The target was a DUF4817 domain-containing protein from Endopterygota, possibly represented here by a single domain. Its site combined helical surfaces with neighbouring loops and mixed aromatic side chains with charged ones.

Target sequence: MATFSNEEYSDMLLVYGKADCVARAAQRMYQERYPNRRVPGRNTYQNTYRRLRETGRLDNVTRGIVVRHNVEVDERILALFEEDPTRSVRDVASLLEISTWKVWNVLRQNNKYAFHYTPVQGLENNDFDNRVRFCRFLLHTDVDDPDFLKSILWTDESKFTKEGILNLHNLHHWSSKDQNPKVKQQRSFQRRFSVNVWAGVIGNNVIGPHYLPDNLNGDNYLFFLQNELPELMAELPIFNENRRIVFQHDGCPAHWRVTVREHLDNVFPNSWIGRDGPIAWPPRLPDLTPLDFYIWGRAKAIVYATEVETREELIQRIEDAFVTIRQEMNLHTTTVEVRDRCRACIRNRGQQFEQDL

Starting minibinder, 83 residues: MTKEEILGLPIDDFFEAIAEYFDIDLDDIFDNPDIRHPLYDDGDEDNGQLYLAVYLGDYIYEVEFFLEDGYITDIELEKRPRR

Folding the sequences together gives this model.
Amino acid sequence: MATFSNEEYSDMLLVYGKADCVARAAQRMYQERYPNRRVPGRNTYQNTYRRLRETGRLDNVTRGIVVRHNVEVDERILALFEEDPTRSVRDVASLLEISTWKVWNVLRQNNKYAFHYTPVQGLENNDFDNRVRFCRFLLHTDVDDPDFLKSILWTDESKFTKEGILNLHNLHHWSSKDQNPKVKQQRSFQRRFSVNVWAGVIGNNVIGPHYLPDNLNGDNYLFFLQNELPELMAELPIFNENRRIVFQHDGCPAHWRVTVREHLDNVFPNSWIGRDGPIAWPPRLPDLTPLDFYIWGRAKAIVYATEVETREELIQRIEDAFVTIRQEMNLHTTTVEVRDRCRACIRNRGQQFEQDL
Amino acid sequence: MTKEEILGLPIDDFFEAIAEYFDIDLDDIFDNPDIRHPLYDDGDEDNGQLYLAVYLGDYIYEVEFFLEDGYITDIELEKRPRR
């Protein structure tokens, strides 16, 4: 809902009253009376009137400051729903003078959404148990099929950035073409840039680097899966042997899009690991994959050994780093480390295990 | 309401904005037993990349967006047939 001034809200209410509280008539009348103003949606008239009657305020209650993390507010929200589970998110938001987003997000963070649409059996709000179950699945499946872990194509994305020194003298640099101001002397300030790098690991083989858009979304990720991934996979020896490949990706929003999951179901039927996949990827399970515990750290150590000046230099260094990493991968057994990390995760009951490594 | 009008809004206006964009009732977003997930995947209350799917009637209403310092900085919205 767009934010209007108190003057604008006041004029909307006067027009709404003249229209006998008929929102469509009010909208038409307001546009005729104030032709040079933004045109409010029909709901704005009704909501402004309700907000005034319920709270005494004209403006949106959430204007300016978001109630970030306030234990007392959170507890009040939870107590209201415990007292009467049939309360609506909108009513509680109005009562407490907070946004519908805040009320809903508190319920979600505390797994209270279940009182309205209880999760399917087996959905738990204990992330630690989900991590242990996943690690046990990997280890038990490895016992039954020694080639299973070697058939997983672990994938991930990582951003490589240039850390720039912000030069306050150049704050106005972008305000006019052809760089004004001599204030900006320069130079130590460099354009910030980044590269979003995708890579995969299966057995001792590395594919990539492949470059994705900086803001990865479901549509451009689906395009990658449909049009570019098959060419990368065709370079793998295991792909040419017509052996099963189990595709893995984490649960980031771009990966979770419905169209992405449908595509993976078609290309890797019952053979992919991900959020809501046939093999569930647990939330926030860091440092289990070869990408997380080896590839990204090693690549960044190589790339950033000396200062990076340009985006093109960054890309060349990433390419060179992956050449080095491929040579080093021939000396490692990543499946052994995956097993060891699964055991550590189980020993720590799904909690962070980096401190025990 | 348009996609461009949603960009730059505070997250506090999110549900009202998408309800208007899709022409669905706000209460149907919150009270519908078929609504499945949103969950923050990475980030905190004010930052991250988020995905929401609302299963309502014969349609799936999908929203994917980026949140920076409590503001919506990129968003994609799509209505598609259910199953």
């Amino acid at each position: 809902m767009a934010t209007f001034s108190n003057e604008e809200y006041s004029d909307m209410l006067l027009v709404y009253g003249k229209a006998d509280c008929v929102a469509r008539a009010a909208q038409r009348m307001y546009q005729e009376r104030y032709p040079n103003r933004r045109v409010p949606g029909r709901n704005t008239y009704q909501n402004t009137y309700r907000r005034l009657r319920e709270t005494g305020r004209l403006d949106n209650v959430t204007r300016g400051i978001v109630v970030r993390h306030n234990v007392e507010v959170d507890e009040r929200i939870l107590a209201l729903f415990e007292e009467d589970p049939t309360r609506s998110v909108r009513d509680v938001a109005s009562l407490l003078e907070i946004s519908t987003w805040k009320v809903w997000n508190v319920l979600r963070q505390n797994n209270k959404y279940a009182f309205h649409y209880t999760p399917v059996q087996g959905l738990e709000n204990n992330d630690f148990d989900n991590r242990v179950r996943f690690c046990r699945f990997l280890l038990h499946t490895d016992v039954d099929d020694p080639d299973f872990l070697k058939s997983i194509l672990w994938t991930d994305e990582s951003k490589f950035t240039k850390e720039g020194i912000l030069n306050l003298h150049n704050l106005h640099h972008w305000s006019s073409k052809d760089q004004n101001p001599k204030v900006k002397q320069q130079r130590s300030f460099q354009r910030r840039f980044s590269v979003n790098v995708w890579a995969g690991v299966i057995g001792n083989n590395v594919i990539g680097p492949h470059y994705l858009p900086d803001n990865l979304n479901g549509d451009n990720y689906l395009f990658f899966l449909q049009n570019e991934l098959p060419e990368l996979m065709a370079e793998l020896p295991i792909f040419n042997e017509n052996r099963r490949i189990v595709f893995q990706h984490d649960g980031c929003p771009a990966h979770w899009r419905v169209t992405v999951r449908e595509h993976l179901d078609n290309v890797f039927p019952n053979s992919w690991i991900g959020r809501d996949g046939p093999i569930a990827w647990p939330p926030r399970l860091p440092d289990l994959t070869p990408l997380d515990f080896y590839i990204w750290g090693r690549a960044k150590a190589i790339v950033y050994a000396t200062e990076v000046e340009t985006r093109e230099e960054l890309i060349q260094r990433i390419e060179d780093a992956f050449v080095t990493i491929r040579q080093e991968m021939n000396l490692h057994t990543t499946t052994v480390e995956v097993r060891d990390r699964c055991r550590a995760c189980i020993r720590n009951r799904g909690q962070q295990f980096e401190q025990d490594l | 309401m348009t996609k461009e009008e949603i960009l730059g809004l505070p997250i506090d206006d999110f549900f009202e904005a998408i309800a208007e964009y899709f022409d669905i009732d706000l209460d149907d977003i919150f009270d519908n037993p078929d609504i499945r997930h949103p969950l923050y995947d990475d980030g905190d209350e004010d930052n991250g990349q988020l995905y929401l799917a609302v299963y309502l009637g014969d349609y799936i209403y999908e929203v994917e967006f980026f949140l920076e310092d409590g503001y919506i900085t990129d968003i994609e919205l799509e209505k598609r047939p259910r199953r």

In the starting model, the binder's first two helices lay against the target's R90, T100, W101 and W104, while its strands reached the target's N215–D219 and P253–V258 segments. All structures were computed, and every binding outcome was derived from those modelled interfaces rather than measured. Each candidate was built from, and compared with, the baseline, the best design up to that point.

The first candidate combined I11W, D13I, F30L and D41L, and came out far behind in the prediction. No reliable complex was obtained. Binder I11 had touched the target's W101, and F30 in the second helix had rested against the target's V89, T100 and W104; the other positions had no stable contacts. Enlarging one hydrophobic side chain while shrinking another may have spoiled the fit.

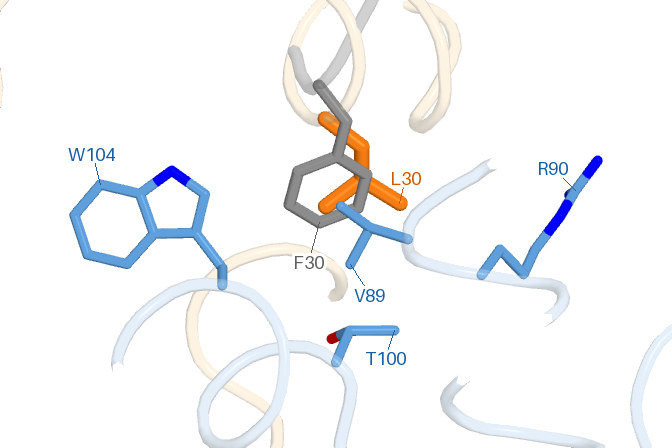
F30L overlaid on the earlier pose near V89, R90, T100 and W104, with the old side chain gray, the new one orange and target residues blue. Each close-up shows one of several predicted models, with close polar atoms joined by dashes; the text goes by what most predictions agree on, which may be fewer bonds.

With A17L, N32D, Y51D and F66M, predicted affinity fell sharply, and the binder could not be placed with confidence. Y51, on its second strand, had lain against the target's P253, W256 and R257, and binder F66 against the target's N215. Aspartate offers little of tyrosine's broad surface, a plausible cost, although no replacement was isolated.

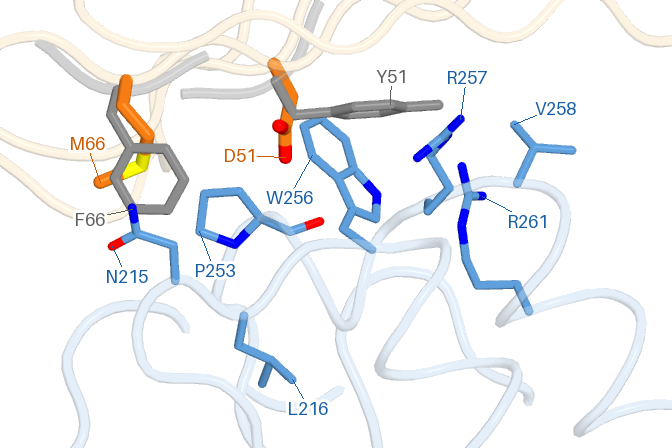
Y51D and F66M overlaid on the earlier pose near target N215, P253, W256 and R257.

The pair F14G and E45Q was predicted to bind far more weakly, again without a dependable model. Glycine removed a first-helix ring that had touched the target's W101, and it also tends to destabilize helices. Glutamine removed the charge that had paired binder loop residue E45 with the target's K102. Either loss could have contributed.

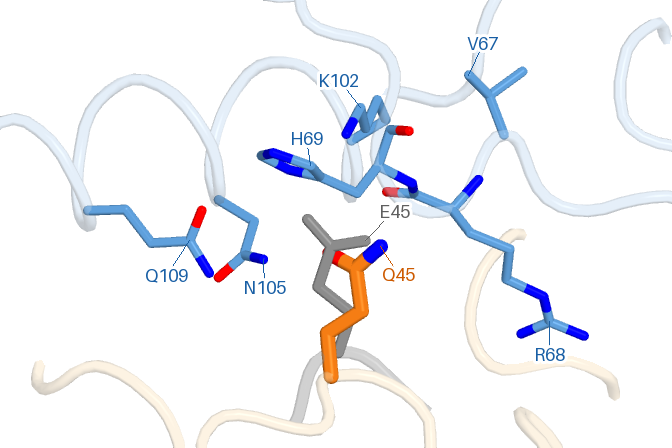
E45Q overlaid on the earlier pose near target R68, H69 and K102.

L9Q with L50N was predicted to diminish binding. Binder position 9 stayed clear of the target, while position 50, on the second strand, traded contact with the target's W101 for a hydrogen bond to its R108. The binder moved, losing the hydrogen bond from its D12 to target S99 and the contact of its F30 with target W104. A polar amide may have been poorly suited to this hydrophobic position.

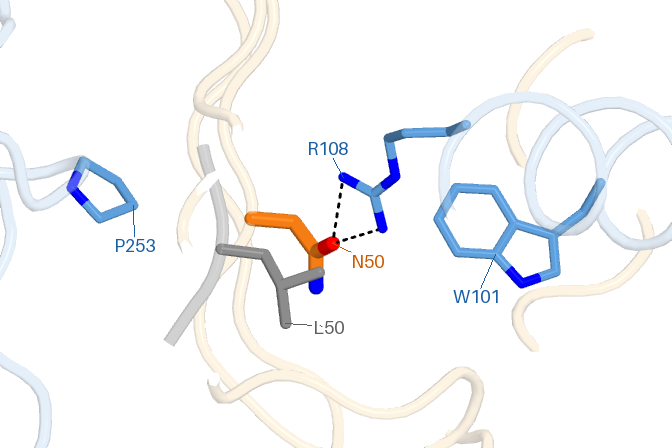
L50N with target W101, R108 and P253.

A candidate carrying F14Y, E16K, A17S and N32S fell far behind in the prediction. Its placement was too uncertain to interpret. In the baseline, binder F14 had met the target's W101 and E16 had hydrogen-bonded to the target's T100. The added hydroxyl or the charge reversal may have disturbed the seating of the first helix.

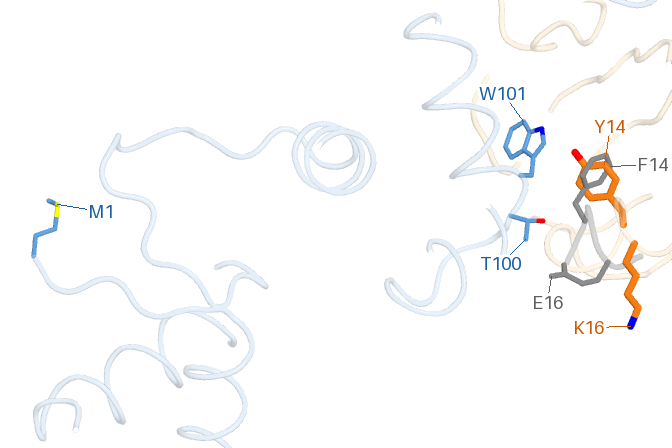
F14Y and E16K with target M1, T100 and W101.

Predicted affinity rose with G43E and Q49H. The new loop glutamate formed a salt bridge with the target's R108. On the second strand, histidine gave up glutamine's hydrogen bond to the backbone of target L216, but lay against target P253 and A254. As the binder adjusted, its E20 also paired with target R42. Charge pairing and ring contact were both plausible contributors, and this candidate became the baseline.

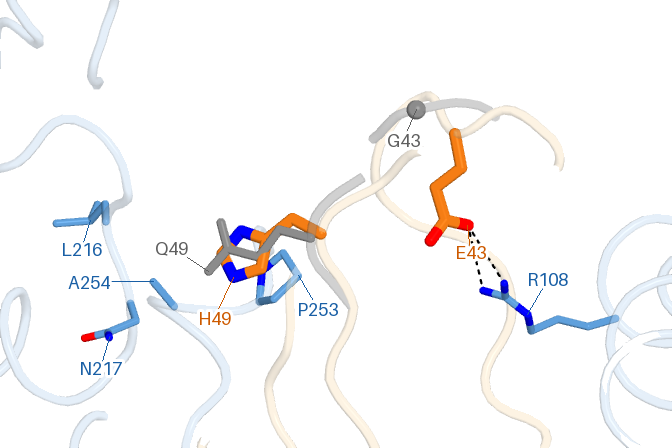
Q49H and G43E with target R108, L216, P253 and A254.

Together, I11L, F15M, E16S and E45K were predicted to weaken binding greatly. The binder adopted a different orientation. Its M15 retained only target W101, where phenylalanine had also reached T100 and W104; its S16 lost the bond to target T100; and its K45 touched target Q109 instead of pairing with K102. Binder L11 gained contacts with target I65 and S99, apparently without compensating.

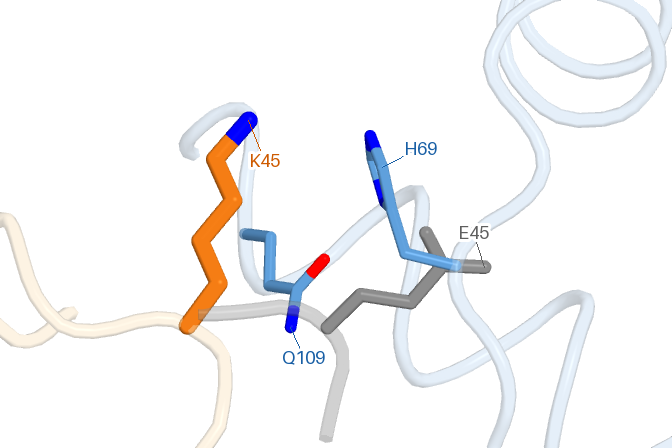
E45K with target H69 and Q109, the old binder overlaid on the new pose.

D31A, H37L, E43D and E45D left predicted affinity essentially unchanged and were not retained. Binder position 31 lost contact with target F115, and position 37 moved from target W256 to R108. The shorter D43 no longer bridged to target R108, while D45 exchanged target K102 for hydrogen bonds to N105 and Q109. Both loop salt bridges thus appeared dispensable, at least in this combination.

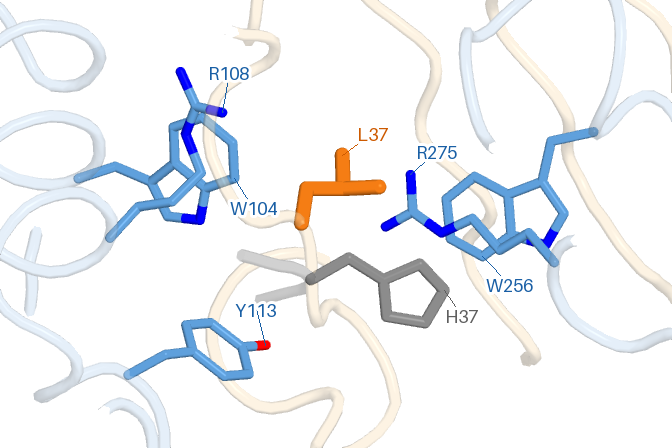
H37L with target W104, R108, Y113 and W256.

When E45D was paired with H49E, predicted affinity dropped steeply. Binder D45 made the same hydrogen bonds as in the preceding candidate, but E49 lost the target's P253 and A254. The binder's Y51 also left target R257, and its E62 lost a hydrogen bond to the backbone of target V258. The comparison pointed tentatively to H49E, which put a carboxylate where a ring had met nonpolar residues.

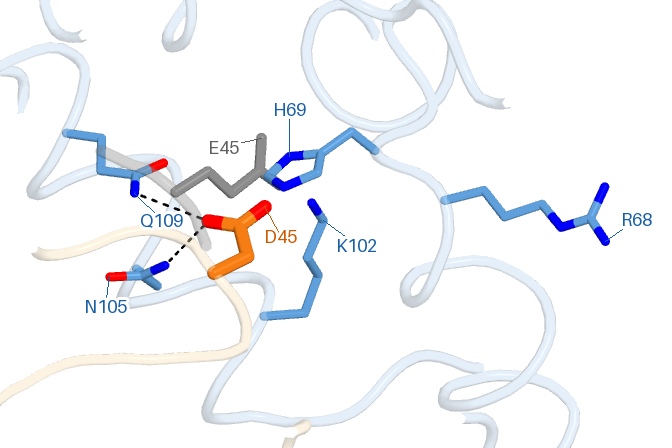
E45D with target K102, N105 and Q109.

The single replacement R80L came out ahead in the prediction. Arginine, on the binder's fourth strand, had formed a salt bridge with the target's E262; leucine instead rested against the target's V258. A modest repositioning added contacts from binder F30 to target R90 and from binder E62 to target R257, though the bridge from binder E20 to target R42 disappeared. Hydrophobic contact seemed to be worth more here than the ion pair, and L80 entered the baseline.

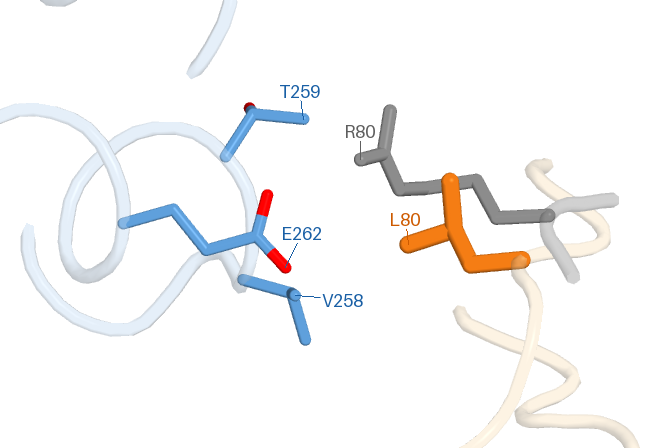
R80L with target V258, T259 and E262.

The combination of D31E, P38A, Y40S and D74E was predicted to bind more tightly. Binder A38, on the first strand, touched target P253 as well as W256, though the backbone hydrogen bond to target R108 was lost. Binder S40 only grazed target P253, where tyrosine had covered G251–P253. The longer E74 hydrogen-bonded to target N215, while E31 made no lasting contact. Smaller side chains may have allowed a better fit, but credit could not be divided, and all four replacements were carried forward.

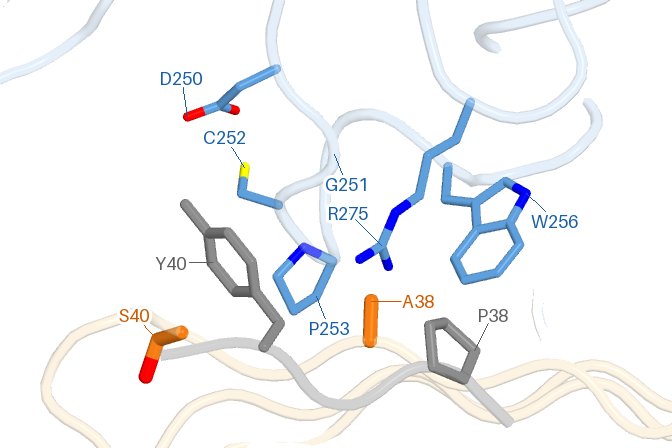
P38A and Y40S with target G251, C252, P253 and W256.

L50V came out level with the baseline in the prediction and was not kept. Valine lost the target's W101 and only brushed its P253, but binder L39 moved onto that tryptophan and binder D41 paired with target R108. Direct contact from position 50 was therefore probably replaceable, and the earlier result with asparagine may have reflected its polarity or the accompanying L9Q.

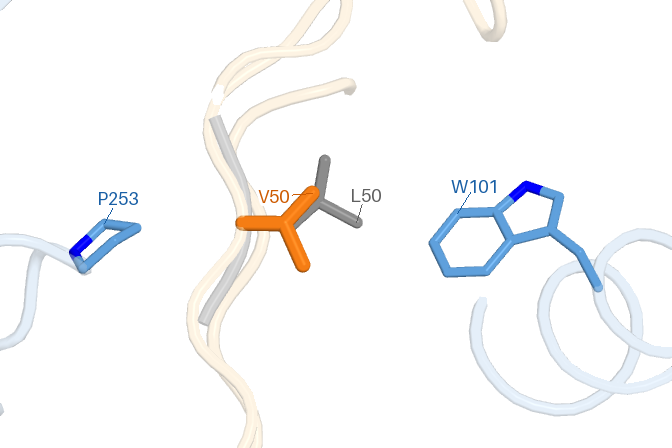
L50V with target W101 and P253.

M1Y with E62Y was predicted to diminish binding severely. No trustworthy arrangement emerged. The binder's first residue had made no stable contact, whereas E62, on its third strand, had formed a salt bridge with target R257 and a hydrogen bond to the backbone of target V258. Losing that carboxylate was the likelier cause.

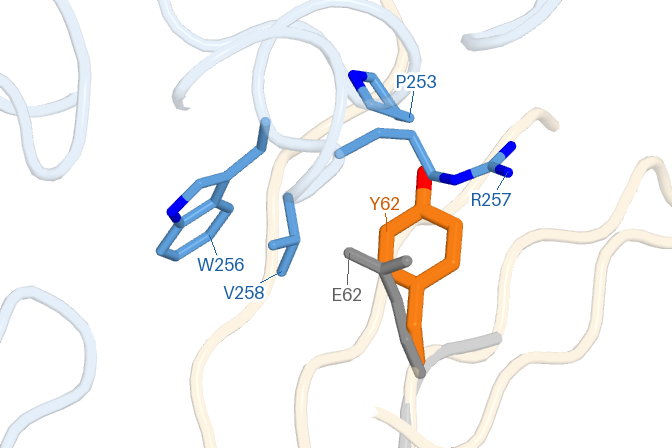
E62Y overlaid on the earlier pose near target P253, W256, R257 and V258.

F15H alone brought a large fall in predicted affinity. Histidine still touched the target's W101 and W104 and even hydrogen-bonded to its T100, but binder E16 lost its own bond to that threonine and binder L26 left target R90. The tryptophans appeared to favor a larger, nonpolar ring, for which a new hydrogen bond was no substitute.

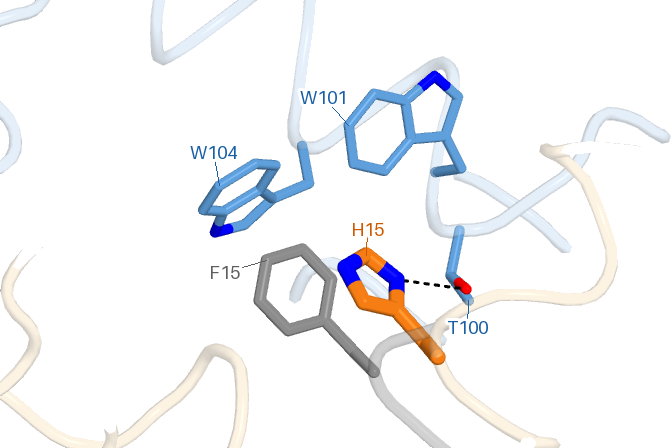
F15H with target T100, W101 and W104.

The candidate with L9I and E62R was predicted to bind much more weakly. The binder docked differently, with neither new side chain engaging the target. Arginine would have faced a like charge in target R257, and the result agreed with the earlier tyrosine candidate in suggesting a need for the acid at position 62, although neither replacement was tested alone.

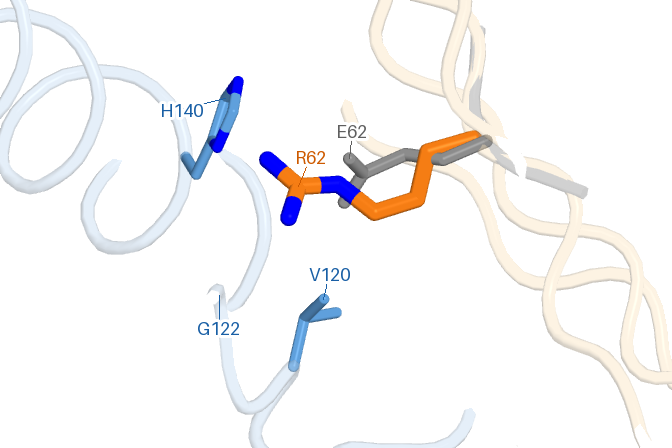
E62R with target V120, G122 and H140, the old binder overlaid on the new pose.

For M1Q, E45Q, E64I and E76T, predicted affinity fell a long way. The binder again took up another position, its Q45 bonding to target R108 instead of K102. Isoleucine could reproduce neither the salt bridge from binder E64 to target R257 nor its hydrogen bond to the backbone of target G218. Any relief from removing binder E76 near the like-charged target D219 was apparently outweighed.

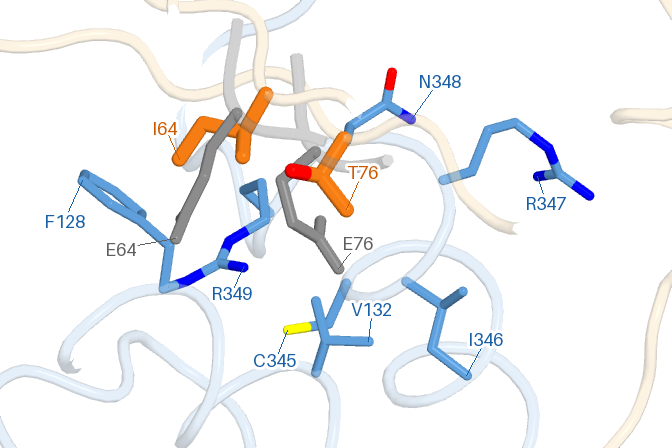
E64I and E76T with target F128, V132 and C345–R349, the old binder overlaid on the new pose.

E20K made no appreciable difference to predicted binding and was not adopted. This first-helix position had no persistent contact with the target before or after, consistent with its tolerating a charge reversal.

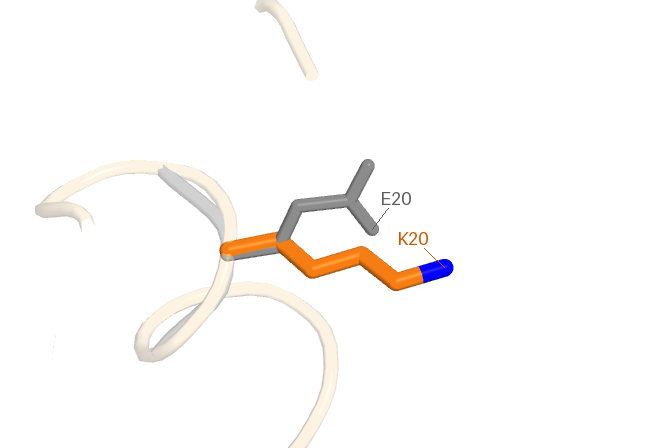
E20K, with the old binder overlaid on the new pose and no target residue near enough to draw.

The best design overall therefore carried D31E, P38A, Y40S, G43E, Q49H, D74E and R80L. It came out far ahead of the starting binder in the prediction, with a confidently modelled interface.

Final sequence: MTKEEILGLPIDDFFEAIAEYFDIDLDDIFENPDIRHALSDDEDEDNGHLYLAVYLGDYIYEVEFFLEDGYITEIELEKLPRR

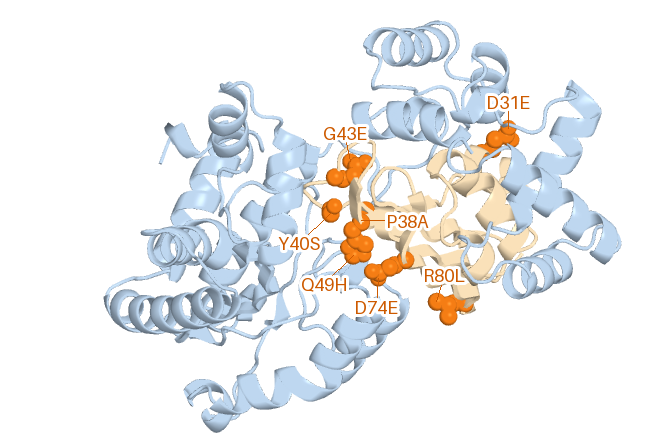
The final complex, with the target pale blue, the binder pale orange and side chains that differ from the start as orange spheres.

Overall, the predictions favored a binder that engaged two patches. Around the target's W101 and W104, they favored hydrophobic side chains at binder positions 11, 14, 15 and 30, with the clearest evidence for phenylalanine at 15, alongside E16 bonding to target T100. Along the target's P253–V258 segment, they favored rings at binder positions 49 and 51, glutamates at 62 and 64 to meet target R257 and nearby backbone, and leucine at 80 against target V258. Small residues at binder positions 38 and 40 and glutamate at 74 were favored as a group, while position 20 and the loop salt bridges appeared more forgiving. The changes to avoid, mostly inferred from combined replacements, were polar residues against the tryptophans, acids in place of the rings at 49 and 51, and removal or reversal of the negative charges facing target R257.